# Shaping a minibinder against RuvA

How do you grip a surface where aromatic rings and charged side chains flank residues as small as glycine and alanine? Small residues offer little to hold but leave the backbone accessible, so a binder must reconcile nonpolar packing with hydrogen bonding. That is our problem on the RuvA family Holliday junction DNA helicase of Tetragenococcus muriaticus.

Here is the target: MYEYIIGNLTEIYPAYIVVENNGVGYQIASGNPYQYSNQVNQQIKIFVHQVIREDAHTLYGFNTLEEKIYFYA

And here is our 80-residue starting minibinder: SGILEEFYRFLKENEPKVAEQFKEIVKIAITEPLSEGEKAFARNQLNNMADFVKEKYPDSKFSSSDMFKRLKESIDKLLQ

Every structure and outcome we discuss is computed, with nothing measured. A script chooses the edits and applies them to the best design so far, which we call the baseline.

At the start, the binder's second helix meets target residues including Tyr13, Arg53 and Asp55. Its third helix runs across the target's Phe71, Gly31, Ala15 and Pro14.

## Glu38→Phe + Gln45→Leu + Asn48→Leu + Phe52→Met

We begin with these four edits, and the predicted classification is strongly affinity-reducing. In the baseline, binder Gln45 hydrogen-bonds to the target backbone at Ala15, and binder Asn48 does so at Pro14 and Gly31. Leucine side chains cannot make those bonds, a plausible cost, although the variant has no reliable placement to inspect. We keep the starting design.

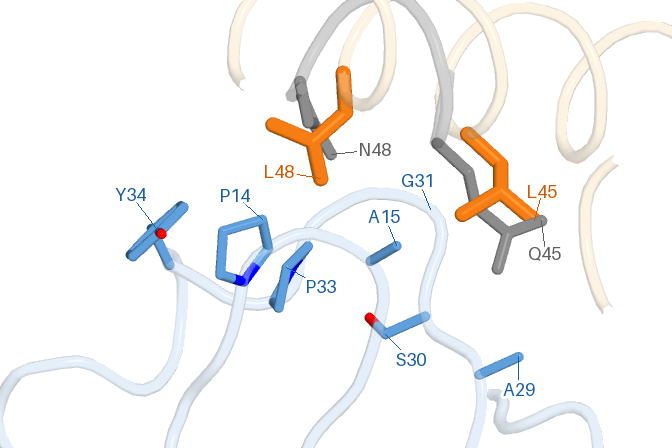
Asn48→Leu + Gln45→Leu near target Pro14, Ala15 and Gly31, with old side chains gray, new ones orange and target residues blue. Each close-up shows one of several predicted models, with close polar atoms joined by dashes; the text follows the consensus of the predictions, so the two can differ.

## Ile28→Val + Asn44→Thr + Gln45→Asn + Phe52→His

Compared with the baseline, the binder carrying these edits shows a predicted loss of affinity, so we set it aside. Its placement is uncertain. Asparagine keeps the amide at position 45 but may be too short to reach target Ala15, while valine offers less surface to target Arg53.

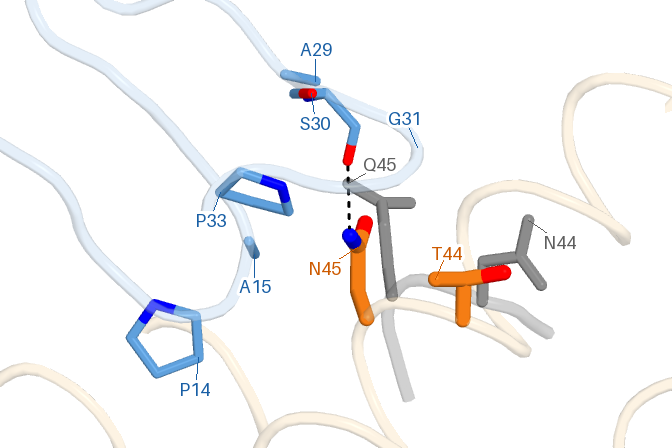
Gln45→Asn + Asn44→Thr near target Ala15 and Gly31.

## Lys17→Glu + Gln45→Phe + Asn48→Gln

For this variant, the interface is expected to bind far worse, and the baseline stands. No dependable pose emerges. The edits replace the lysine touching target Tyr13 and disturb both amides that bond to the target backbone, removing one and lengthening the other. We cannot separate their effects.

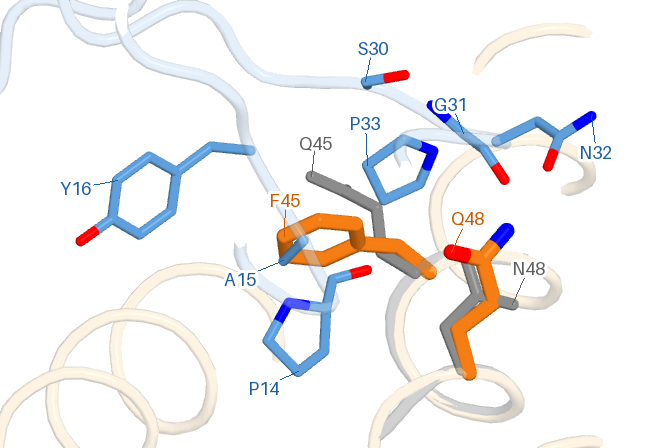
Gln45→Phe + Asn48→Gln, laid onto the earlier pose, near target Pro14, Ala15 and Gly31.

## Ser35→Thr + Gln45→Glu

This pair is computed to be affinity-reducing, and we drop it. Binder Ser35 hydrogen-bonds to the backbone of target Phe71, whereas threonine only grazes that residue. Binder Glu45 still rests against target Ala15 but loses the hydrogen bond, perhaps because glutamate has glutamine's shape without its hydrogen donor.

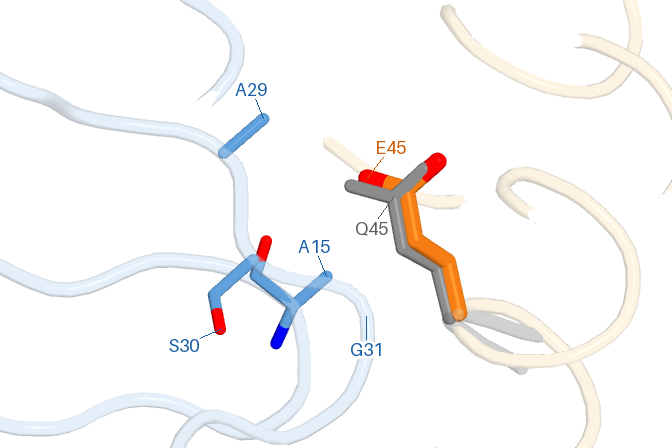
Gln45→Glu beside target Ala15, Ala29, Ser30 and Gly31.

## Lys17→Glu + Glu38→Gln + Phe52→Ala

Against the baseline, the binder with these three edits shows a predicted gain in affinity. Binder Gln38 keeps the packing against target Phe71 and adds a bond between their backbones. Elsewhere, binder Glu32 gains a salt bridge to target Arg53. These gains may outweigh the lost contact with target Tyr13 and the thinner cover over target Pro14. All three edits enter the baseline.

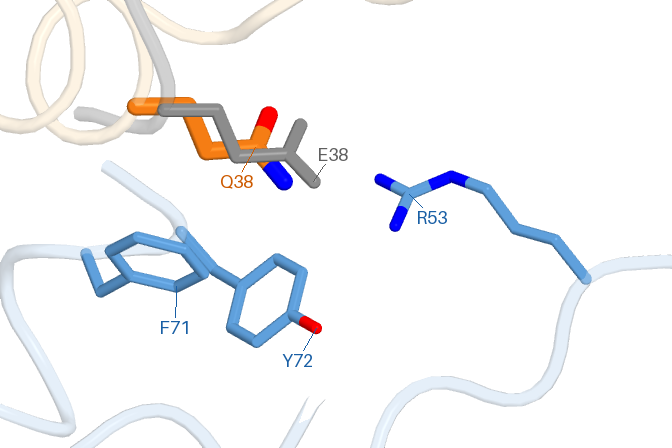
Glu38→Gln with target Arg53, Phe71 and Tyr72.

## Tyr8→Gly + Arg9→Leu + Glu17→Lys + Glu24→Phe

With these edits, the modelled interface binds better. The binder's restored Lys17 again lies against target Tyr13 and hydrogen-bonds to it. Binder Glu24, previously near the like charge of target Asp55, gives way to a ring that contacts target Ala56, plausibly trading repulsion for packing. Binder positions 8 and 9 make no lasting target contact before or after. We carry all four forward.

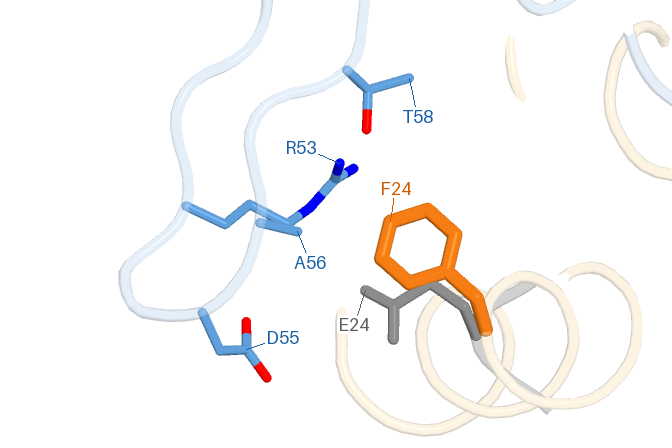
Glu24→Phe with target Arg53, Asp55, Ala56 and Thr58.

## Lys17→Arg + Val18→Leu + Phe41→Leu

The prediction classes this design as strongly affinity-reducing, so the baseline stays. Consider binder Phe41, which nestles among target Ala29, Ser30, Gly31, Tyr60, Phe62 and Phe71. Leucine probably fills that space less well than a flat ring. But the variant cannot be placed with confidence, and the partners of target Tyr13 and Pro14 change too.

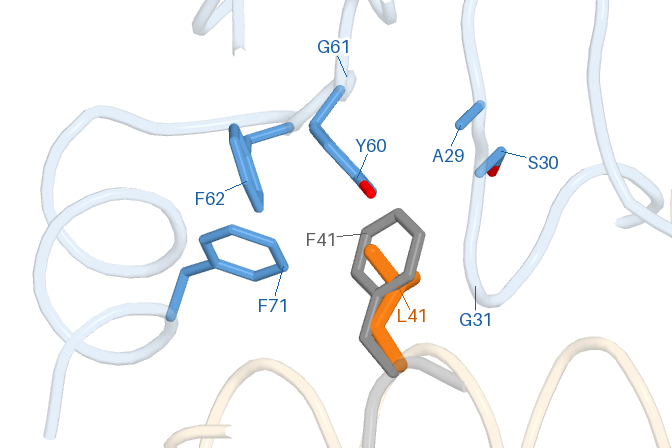
Phe41→Leu, laid onto the earlier pose, among target Gly31, Tyr60, Phe62 and Phe71.

## Lys12→Glu + Ala52→Leu

Relative to the baseline, the binder carrying this pair gains predicted affinity. Alanine only brushes target Pro14, while leucine packs against it, a natural match for proline's nonpolar ring. Binder Gln21 picks up target Ala15, and binder Asn48 picks up target Tyr34 while losing its bond to target Gly31. Binder position 12 has no steady contact, so leucine is the likelier contributor. Both edits are kept.

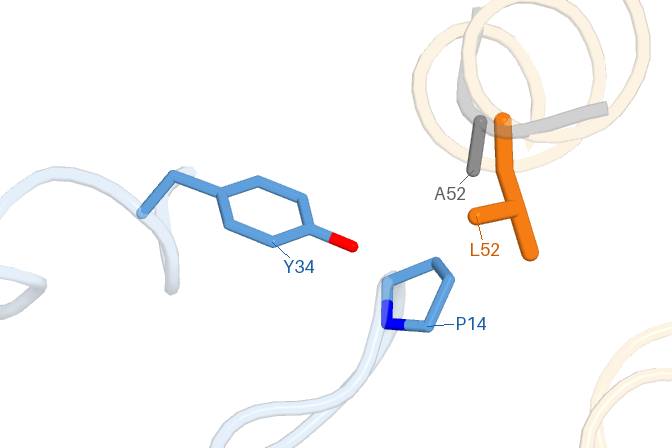
Ala52→Leu beside target Pro14 and Tyr34.

## Gln21→Glu + Thr31→Glu

Here the interface is predicted to bind far worse, and we keep neither edit. Binder Gln21 sits against target Ala15 and Tyr16, where burying a charge could be costly. Binder Thr31 has no stable contact to lose. Without a trustworthy pose, that explanation remains tentative.

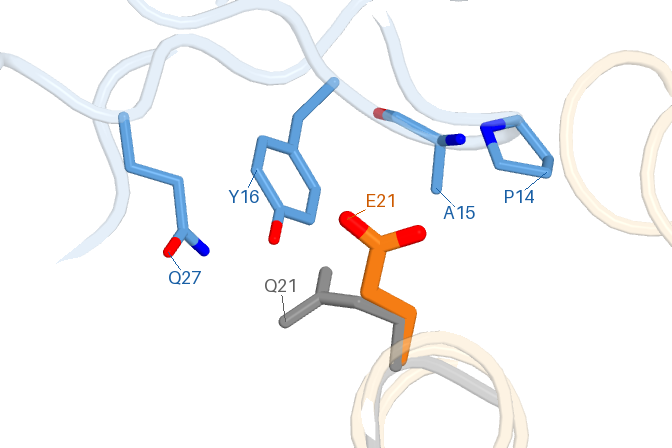
Gln21→Glu, laid onto the earlier pose, near target Ala15 and Tyr16.

## Glu32→Gln + Gln38→Tyr + Phe41→Tyr + Asn48→Tyr

This mutant's computed classification is strongly affinity-reducing, and we discard it. Its pose is unresolved, so we reason from the baseline. Neutralizing binder Glu32 removes the salt bridge to target Arg53, an added hydroxyl may crowd the pocket around binder position 41, and position 48 loses the amide bonded to target Pro14.

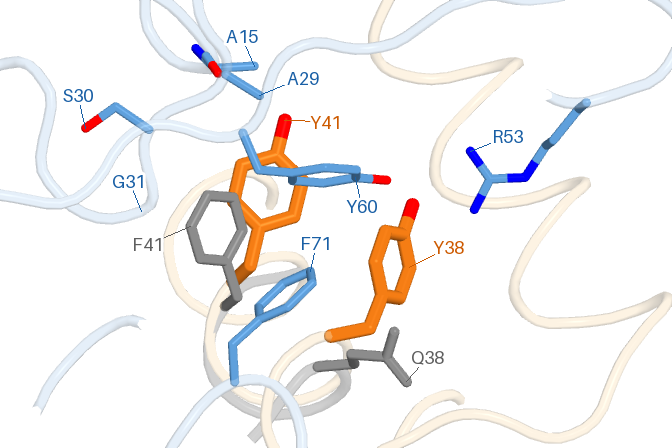
Phe41→Tyr + Gln38→Tyr, laid onto the earlier pose, near target Tyr60 and Phe71.

## Lys17→Leu + Gln45→Phe

Compared with the baseline, this binder shows a large predicted loss of affinity, and we leave it behind. Its docking is uncertain, but neither new side chain can supply the original hydrogen bonds to target Tyr13 and Ala15. Nonpolar surface apparently does not compensate.

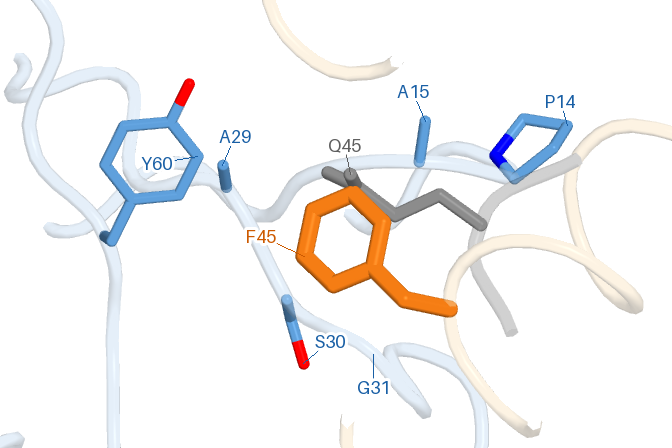
Gln45→Phe near target Pro14, Ala15 and Tyr60.

## Val18→Phe + Glu32→Arg + Gln38→Trp + Met49→Tyr

For this variant, modelled binding is far worse, so the baseline holds. Larger rings may crowd target Pro14, Ala15 and Phe71, and arginine replaces the acidic partner of target Arg53 with a like charge. No reliable structure tells us which matters most.

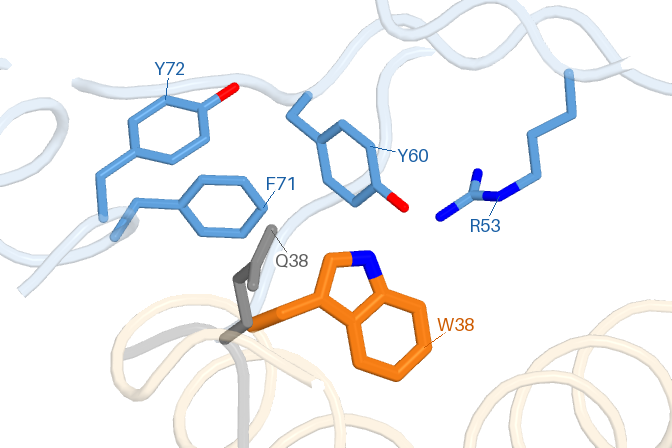
Gln38→Trp, laid onto the earlier pose, near target Arg53, Phe71 and Tyr72.

## Gly37→Gln + Gln38→Val + Phe41→His + Asn44→Tyr

These edits are predicted to be strongly affinity-reducing, and none is retained. Histidine brings a smaller, more polar ring to the pocket by target Tyr60, while binder positions 37 and 44 add bulk near target Phe71 and Gly31. Either could hurt, though the resulting arrangement is unclear.

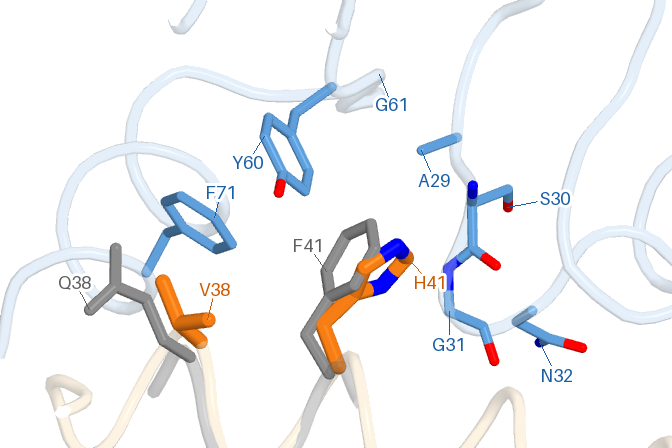
Phe41→His + Gln38→Val, laid onto the earlier pose, near target Gly31, Tyr60 and Phe71.

## Lys27→Glu + Ala40→Thr + Gln45→Glu

Next to the baseline, which we keep, this design shows a large drop in computed affinity. It finds no convincing pose. Reversing the charge of binder Lys27 could turn its salt bridge with target Asp55 into repulsion, and glutamate at position 45 again lacks a donor for target Ala15.

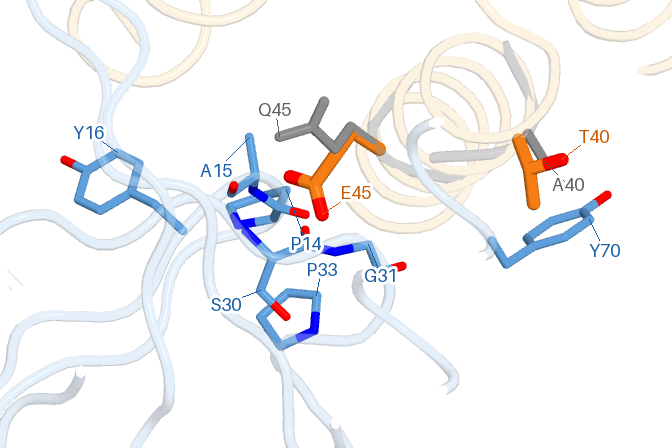
Gln45→Glu + Ala40→Thr, laid onto the earlier pose, with target Ala15, Gly31 and Tyr70.

## Glu32→Asn + Gln45→Met + Leu52→Phe

With this trio, the interface is expected to bind far worse, and we pass over it. The geometry is uncertain, but asparagine lacks the charge that pairs with target Arg53, and methionine cannot donate a bond to target Ala15. Phenylalanine at position 52 already contacts target Pro14 in the starting design, making it a less obvious suspect.

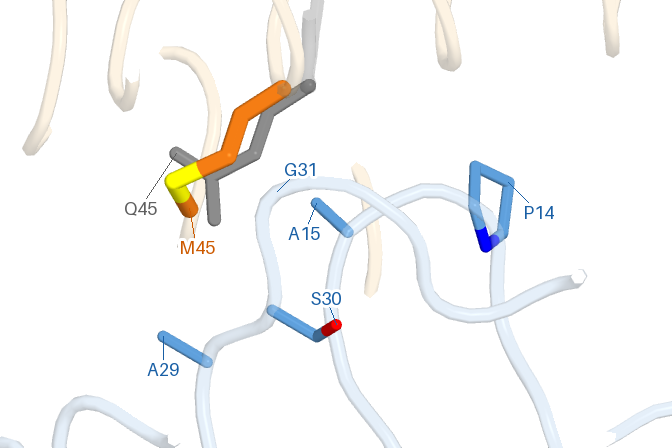
Gln45→Met beside target Pro14, Ala15 and Gly31.

## Glu32→Lys + Gln45→Pro

The predicted classification for this pair is strongly affinity-reducing, and the baseline is unchanged. Binder Lys32 now puts a positive charge near target Arg53. Proline touches target Ala15 and Gly31 without the old hydrogen bond, and may strain the helix. Binder Asn44 trades packing for bonds to target Gly31 and Asn32, but binder Ile28 and Leu52 lose their packing against the target.

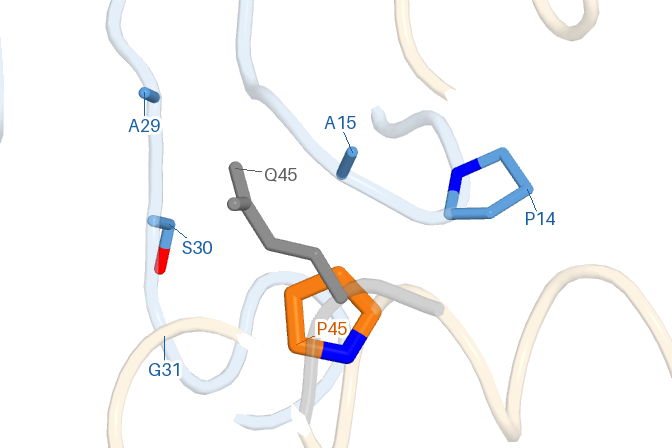
Gln45→Pro beside target Pro14, Ala15 and Gly31.

## What this target asks of a binder

Our best design is the baseline reached with Lys12→Glu + Ala52→Leu: SGILEEFGLFLEENEPKVAEQFKFIVKIAITEPLSEGQKAFARNQLNNMADLVKEKYPDSKFSSSDMFKRLKESIDKLLQ

Relative to the start, it carries Tyr8→Gly + Arg9→Leu + Lys12→Glu + Glu24→Phe + Glu38→Gln + Phe52→Leu. It is predicted to bind far better, with a confidently modelled interface.

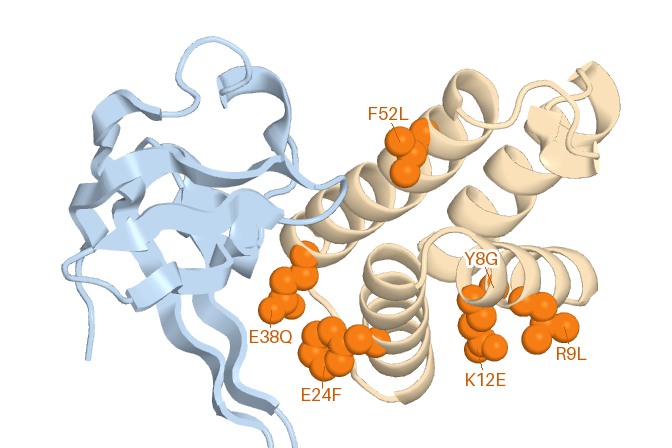
The whole final complex, with the target pale blue, the binder pale orange and side chains that differ from the start as orange spheres.

So what do the predictions favor? At the center, they favor binder Phe41 in the pocket lined by target Tyr60, Phe62 and Phe71. Around it, they favor neutral polar residues that engage the target backbone: binder Gln45 and Asn48 at target Ala15 and Pro14, and binder Ser35 and Gln38 at target Phe71.

Farther out, they favor nonpolar packing, with binder Phe24 on target Ala56 and binder Val18 and Leu52 on target Pro14. They also favor opposite charges, binder Lys27 facing target Asp55 and binder Glu32 facing target Arg53. Binder Lys17 suits target Tyr13, although one design improves without it.

The predictions argue against like charges at those salt bridges, extra bulk around the pocket, and replacing binder Phe41 or Gln45. Because the edits always come in groups, each preference is an inference from the overall pattern.